Mutating an antibody Fv against the KaiA C-terminal domain

A lone tyrosine sits among the acidic and amide side chains of a largely helical site on the C-terminal domain of KaiA, a circadian clock protein from Synechocystis sp. The binder is an antibody Fv. All structures and binding effects described here come from computation, and none is measured.

Target sequence: KPSHFYRNFSPQEKQEYLEDLSSQYREIILSYFSDEGTVNDLLDQFVNQAFFADLAISQILEIHMELMDEFSQHLKLEGRSEEVLLDYRLVLIDILAHLGEMYRRSIPR

Starting Fv: VH: EVQLVESGGGLVQPGRSLRLSCAASGFTVRLRPMNWVRQAPGKGLEWVSGISALEDETSYADSVQGRFTISRDNGKNSLYLQMNSLRAEDTALYFCAKAKYINSYNSGFDVWGQGTMVTVSS VL: QSELTQPRSVSGSPGQSVTISCTGSSSYLGDGSYVHWYQQHPGKAPKLLISGNNRRPSGVPDRFSGSKSGNTASLTISGLQAEDEADYYCQSSDRGSPDAVFGTGTDVTVL

Co-folded model of the target and the binder:
Amino acid sequence: KPSHFYRNFSPQEKQEYLEDLSSQYREIILSYFSDEGTVNDLLDQFVNQAFFADLAISQILEIHMELMDEFSQHLKLEGRSEEVLLDYRLVLIDILAHLGEMYRRSIPR
Amino acid sequence: EVQLVESGGGLVQPGRSLRLSCAASGFTVRLRPMNWVRQAPGKGLEWVSGISALEDETSYADSVQGRFTISRDNGKNSLYLQMNSLRAEDTALYFCAKAKYINSYNSGFDVWGQGTMVTVSS
Amino acid sequence: QSELTQPRSVSGSPGQSVTISCTGSSSYLGDGSYVHWYQQHPGKAPKLLISGNNRRPSGVPDRFSGSKSGNTASLTISGLQAEDEADYYCQSSDRGSPDAVFGTGTDVTVL
């Protein structure tokens, strides 16, 4: 429904929505490589939310890049290698793959 | 600051109706699944009803199905519970609660009001 | 069909660990289900302690941990403190549905 699309949200709603997604994305990143596996549920939640709001893929990339910039600053202050940020690209790929599968399934056959 | 404030409780006779309100601040009620949860005196928590984010998809516990109606008014940033055909077993403290994320039920209810008391007694 | 069952009460001395179980059918606790835990002090609204089986919200002490395996979810309080004396509830959500169900509740006593 058009009223559910991100592009039709009010400016306040858009801000709340993106803050919500950014928080979820951070949670996914922090959980992705742990042995305690509920990350697929977090991924499904994020992907469903983005899909049904018709969120632009570029917005997801922006969320990722802003978070990577934040993590880069923290790693530099701690004197740690930033190589882990490359691993976080796997999270983005996984999200885009899930989202792509949803778009594939939505094509009429 | 995120807050939920319930109101509208009181003493009513069986068979009568009552409407509860929940005023939200610090977030947009349209963007969150919203819920009513009740607790009879000395008893545990019982989920009563929920309404989805963005759409008015509603769900009800079997014990209230057909008698209670959940709704929201986005202009007033408020949630409502219309309770018809009230019974003694509906006596409880009624809480309004929000889900953390817009369309996820796997995050639990992160903010609760303090509740409004409904007493159904002849 | 069964609801989510918790022990009526558990107790422990300060510094000890206690574990609260939450059991039910696979429709509530099986794969793809989410279990949340709430703490409720007398006269207060519930407070979310654990979401998504094992995730701690910001501000919740790390002595609280959750897990789910099989048809059992568990909340563990390590290093028990006096303020942990409260009622605790598990709650399950059905995947893709707004329906929710709460467990029977557990009274935790600090000796």

Binder residues carry H: for the heavy chain or L: for the light chain, and are numbered sequentially along each chain rather than by an antibody scheme. Residues without a prefix, such as that tyrosine, Y17, belong to the target. Each mutant is built on, and compared with, the baseline, meaning the best design so far.

Mutant 1. H:L31F with L:Y34R yields a binder predicted to grip the target far less firmly than the baseline. H:L31 in CDR-H1 rests against F9, E13 and E16, while L:Y34 in CDR-L1 lies against D41. The mutant cannot be placed reliably, so its contacts offer no explanation. The larger ring may crowd the first site, or the second may miss its tyrosine. Neither mutation is kept.

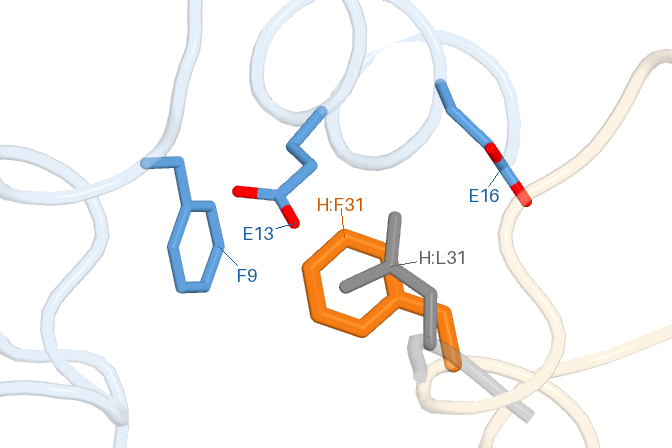
H:L31F beside F9, E13 and E16, with the old side chain gray, the new one orange and target residues blue. Only one of the repeated predictions is pictured each time, with dashes for its possible hydrogen bonds; the text counts only contacts that most of the models share.

Mutant 2. Here H:R30F is examined, and predicted binding is greatly diminished. In CDR-H1, the arginine forms a salt bridge with E13 and a hydrogen bond to the backbone of S3. Phenylalanine can make neither, which probably explains why no dependable binding mode emerges. H:R30 stays.

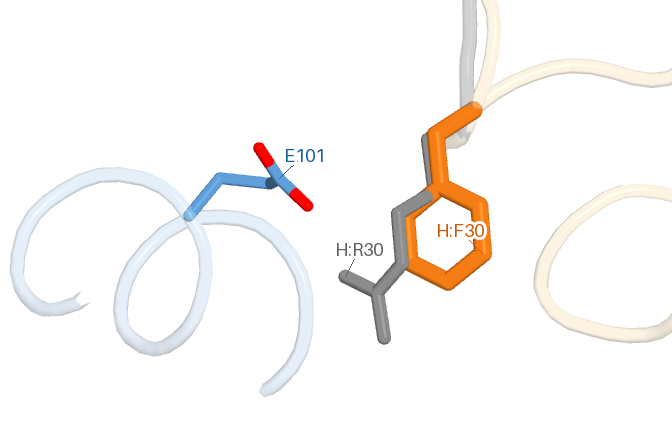
H:R30F with target residue E101, the old binder superimposed on the new pose.

Mutant 3. H:Y101L with H:I102V appears highly detrimental to modelled binding. In CDR-H3, H:Y101 lies across D20, Q24 and Q45 and hydrogen-bonds to E27. H:I102 touches Y17 and D20, bonding to the latter through its backbone. The mutant's position is uncertain. Leucine plausibly suits this polar patch poorly, but the two effects cannot be separated, and both mutations are dropped.

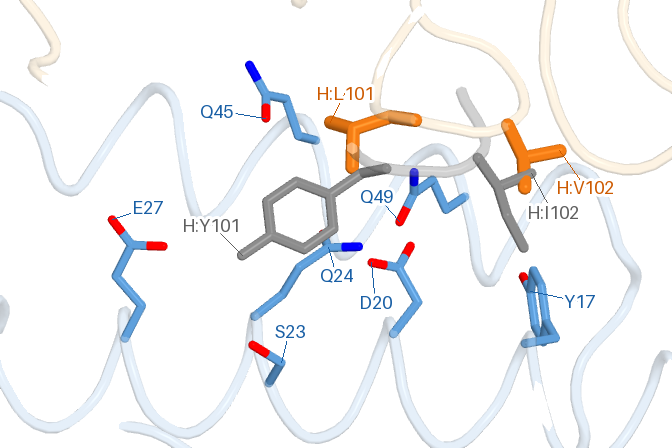
H:Y101L and H:I102V with Y17, D20, Q24, E27 and Q45.

Mutant 4. H:E55Q with L:R55L, modelled against the target, gives a probable loss in affinity. In CDR-H2, H:Q55 touches F52 where the glutamate hydrogen-bonds to H4. In CDR-L2, L:R55 pairs with E27, bonds to T38 and leans on L42, whereas leucine only grazes E27. New heavy-chain packing against E16, Y17 and F52 seems not to repay the lost polar bonds. The baseline stands.

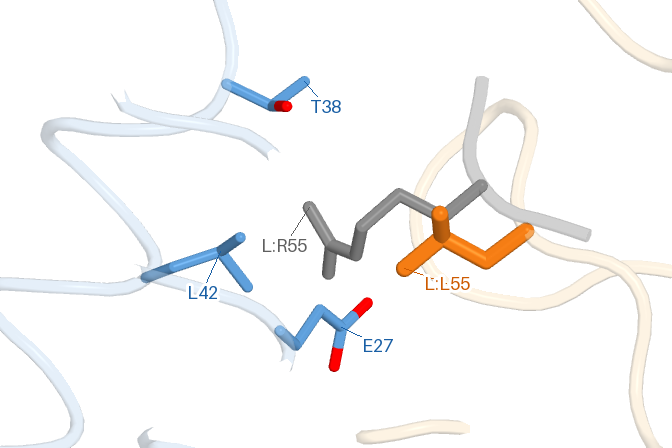
L:R55L with E27, T38 and L42.

Mutant 5. For H:E55H with H:Y101S, the prediction in brief is probably worse. H:H55 stays against H4 but lacks the hydrogen bond. H:S101 scarcely reaches D20, Q24 or Q45 and loses the bond to E27, suggesting that serine is too short here. Although H:N103 gains a hydrogen bond to Q49, H:S104 loses one to Q45. The pair is discarded.

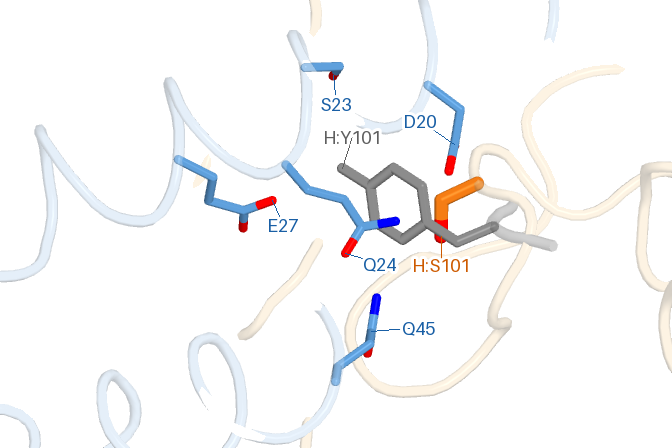
H:Y101S with D20, S23, Q24, E27 and Q45.

Mutant 6. H:T28S with H:Y101R yields a binder expected to hold the target more firmly than the baseline. H:S28 in CDR-H1 preserves both of threonine's hydrogen bonds to E16. H:R101 forms salt bridges with D20 and E27, bonds to S23 and lies against S23 and Q24. A long cation spanning two carboxylates is the likelier source of the gain, though this mutant does not isolate it. Both mutations enter the baseline.

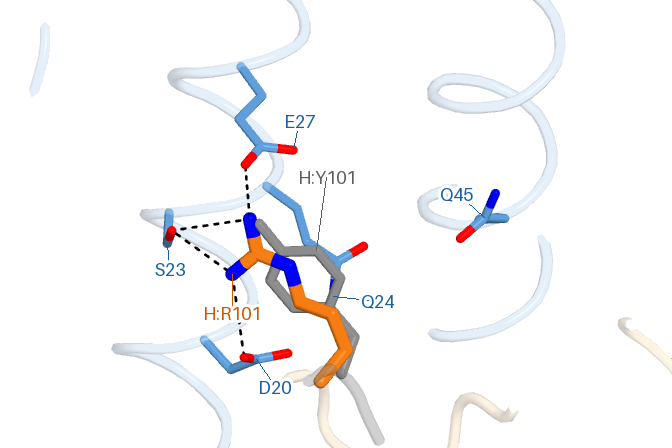
H:Y101R with D20, S23, Q24, E27 and Q45.

Mutant 7. Here H:R32Y and H:I102V are examined, and computed binding is enhanced. In CDR-H1, an arginine that only brushes D20 becomes a tyrosine hydrogen-bonded to E16. H:V102 gives up isoleucine's contact with E16 in this baseline, keeps those with Y17 and D20, and adds a backbone hydrogen bond to Q49. The smaller side chain may let the loop settle closer. Both are carried forward, and the result points to H:Y101L as the likelier problem in mutant 3.

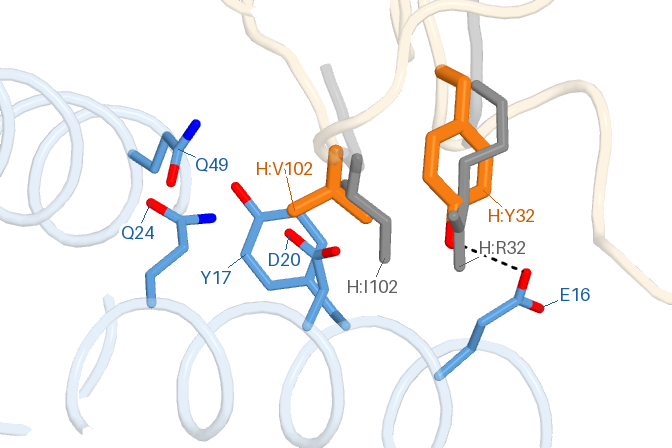
H:I102V and H:R32Y with E16, Y17, D20, Q24 and Q49.

Mutant 8. H:V102W with L:Y34R appears severely detrimental to predicted binding. The valine sits where the loop backbone bonds to D20 and Q49, and L:Y34 now both touches and hydrogen-bonds to D41. No trustworthy complex emerges for the mutant. Tryptophan may be too bulky, but L:Y34R also features in mutant 1 and could account for both losses. Neither is retained.

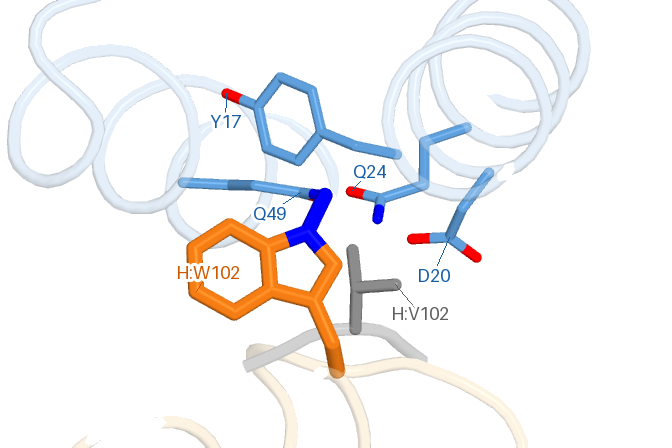
H:V102W with Y17, D20, Q24 and Q49.

Mutant 9. H:R30G with H:N106L, assessed against the target, gives a large loss in predicted affinity. Glycine removes the side chain that holds E13 and the S3 backbone, while H:N106 in CDR-H3 only skims Q45 in the baseline. The mutant's placement is unresolved, but mutant 2 makes the missing arginine the main suspect. The baseline is unchanged.

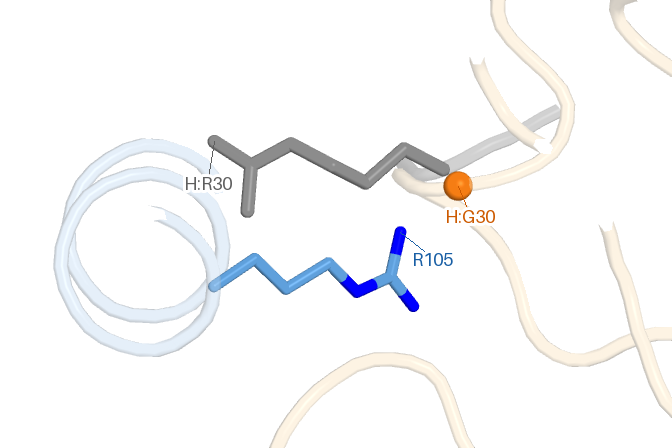
H:R30G with target residue R105, the old binder superimposed on the new pose.

Mutant 10. In a word, the prediction for H:S104V is worse. This CDR-H3 serine hydrogen-bonds to Q45, whereas valine rests against Q45 and Q49 with no hydroxyl to offer. The bonds from H:V102 to Q49 and H:E55 to H4 also disappear. New contacts, including a salt bridge from H:K100 to E27, apparently do not compensate. A small polar residue seems to suit these glutamines, and serine stays.

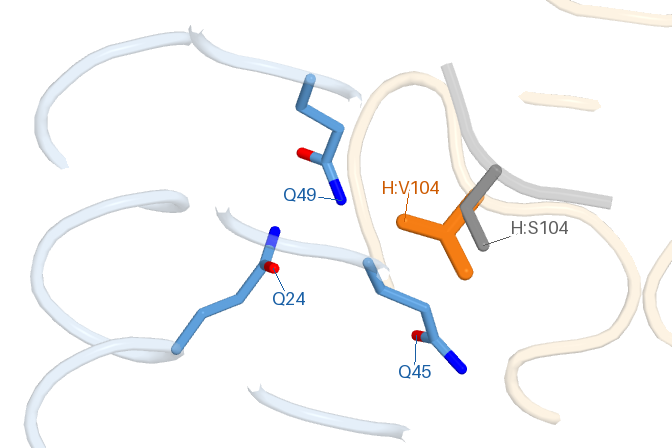
H:S104V with Q24, Q45 and Q49.

Mutant 11. H:R101Y with L:R55K yields a binder predicted to grip less firmly than the baseline. Tyrosine touches Q24 and hydrogen-bonds to E27, but forfeits both salt bridges and the bond to S23. L:K55 leaves E27 and L42 for hydrogen bonds to S31 and T38 and a salt bridge with E36. E27 thus loses two charged partners, a plausible cause of the decline. Both arginines remain.

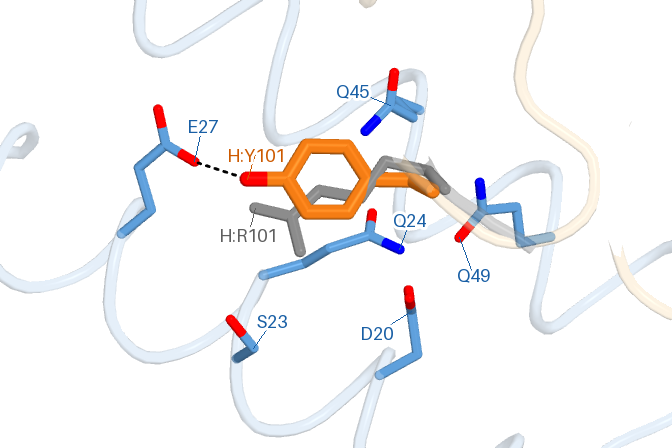
H:R101Y with D20, S23, Q24, E27, Q45 and Q49.

Mutant 12. Here H:L54F and L:R95K are examined, and modelled binding is strengthened. In CDR-H2, leucine contacts H4, F9 and F52, and phenylalanine reaches Y17 as well. In CDR-L3, L:R95 is by now only marginally in touch with D41 and D44, and lysine makes no lasting contact. Fitting a ring into the aromatic cluster probably drives the gain, although the lysine's share is untested. Both join the baseline.

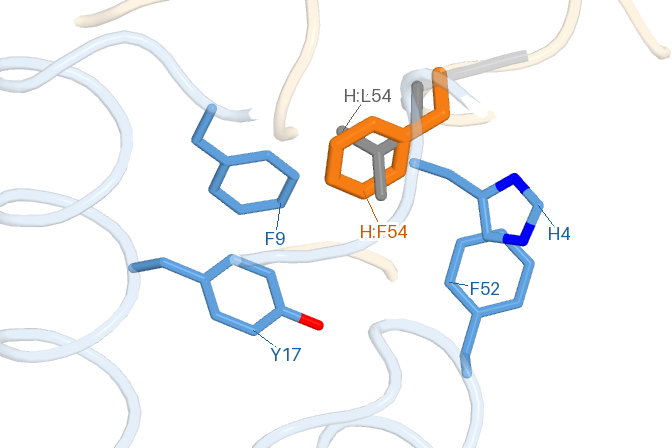
H:L54F with H4, F9, Y17 and F52.

Mutant 13. H:S107N appears slightly beneficial to predicted binding. Serine and asparagine at this CDR-H3 position both make only glancing contact with Q45, so the contacts do not explain the small gain. The mutation is kept.

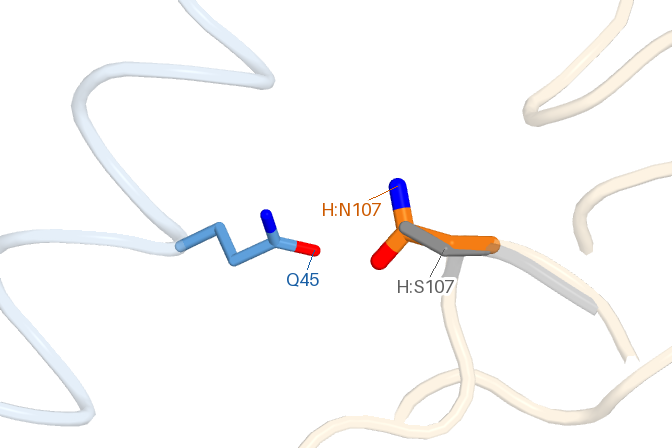
H:S107N with Q45.

Mutant 14. H:S28T with H:V102I, modelled against the target, gives a large loss in affinity. Both restore starting residues and keep their hydrogen bonds, and isoleucine adds contact with E16. Elsewhere, H:R30 loses its bond to S3, and H:F54 and H:N103 come away from F52, while H:D56 picks up K1 and H4. The added bulk may shift how the loops sit, though the local contacts hardly explain so large a drop. The smaller residues stay.

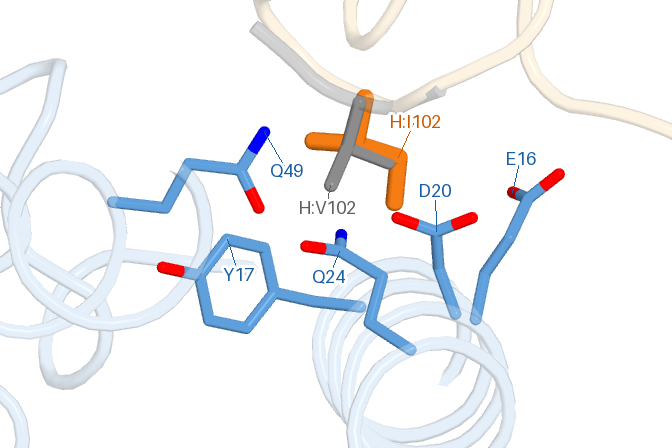
H:V102I with E16, Y17, D20, Q24 and Q49.

Mutant 15. Summed up in a word, the computed result for H:R101N is worse. Asparagine touches and hydrogen-bonds to D20, but lacks arginine's two salt bridges and its contacts with S23 and Q24. This single mutation isolates the position and supports the inference that reach and positive charge matter here. H:R101 is retained.

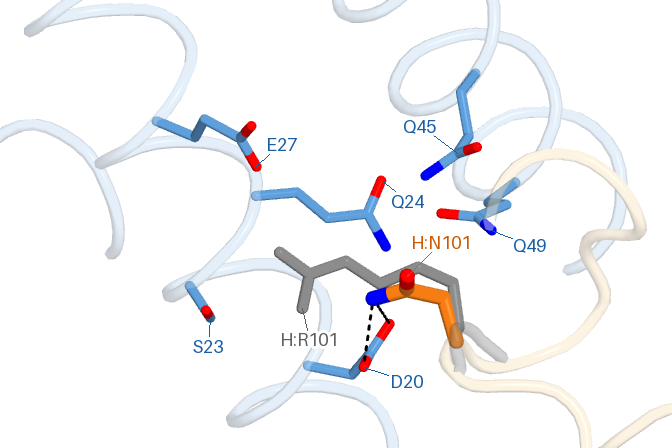
H:R101N with D20, S23, Q24, E27, Q45 and Q49.

Mutant 16. H:R101Y with L:R55K, repeated on the current baseline, yields a binder expected to hold far less firmly. As in mutant 11, tyrosine gives up the salt bridges to D20 and E27, and lysine turns toward S31, E36 and T38. This time H:F54 and H:N103 also lose F52, which may explain the steeper fall despite new H:D56 contacts with K1 and H4. The pair is not kept.

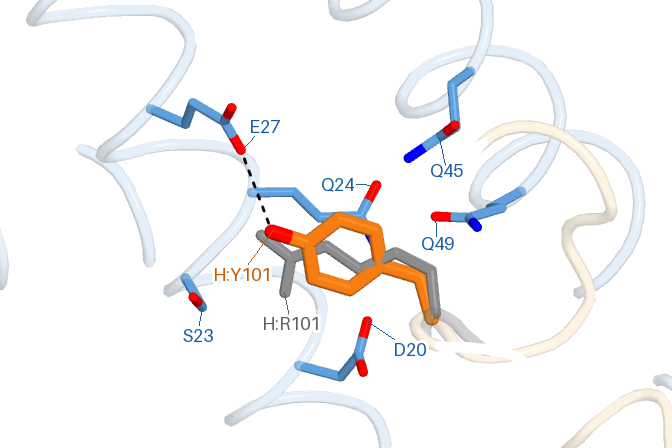
H:R101Y with D20, S23, Q24, E27, Q45 and Q49.

The best design overall is mutant 13, which carries H:T28S, H:R32Y, H:L54F, H:Y101R, H:I102V, H:S107N and L:R95K. It is predicted to bind far better than the start, and its interface is modelled with confidence.

Final Fv: VH: EVQLVESGGGLVQPGRSLRLSCAASGFSVRLYPMNWVRQAPGKGLEWVSGISAFEDETSYADSVQGRFTISRDNGKNSLYLQMNSLRAEDTALYFCAKAKRVNSYNNGFDVWGQGTMVTVSS VL: QSELTQPRSVSGSPGQSVTISCTGSSSYLGDGSYVHWYQQHPGKAPKLLISGNNRRPSGVPDRFSGSKSGNTASLTISGLQAEDEADYYCQSSDKGSPDAVFGTGTDVTVL

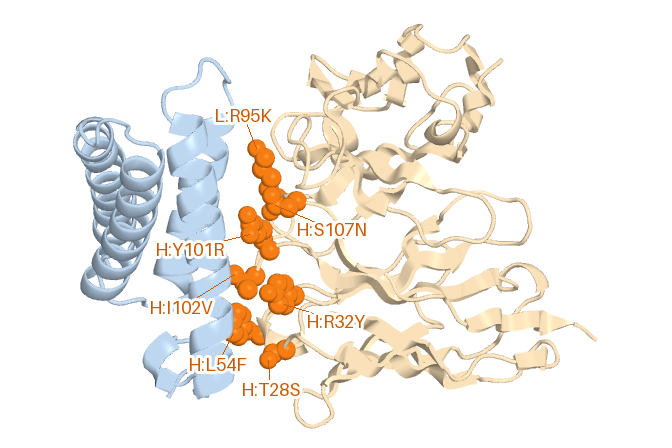
The final complex, with the target pale blue, the binder pale orange and side chains that differ from the start as orange spheres.

Against this target, the predictions favor arginines facing the acidic helix: H:R101 between D20 and E27, L:R55 on E27, and H:R30 on E13 and the S3 backbone. They favor an aromatic ring, H:F54, among H4, F9, Y17 and F52, with H:N103 also against F52 and H:L31 against E13 and E16. Where the loops hydrogen-bond at close range, they favor compact residues: H:S28 at E16, H:V102 at D20 and Q49, and H:S104 at Q45. L:Y34 supplies both a ring and a hydrogen bond at D41.

The predictions disfavor removing those arginines, replacing the H:S104 hydroxyl with a hydrophobic group, enlarging H:L31 or H:V102, and putting arginine in place of L:Y34. Even lysine may not substitute for L:R55. The case is firmest for H:R30, H:R101 and H:S104, each tested alone, while the other preferences are inferred from paired mutations and modelled contacts.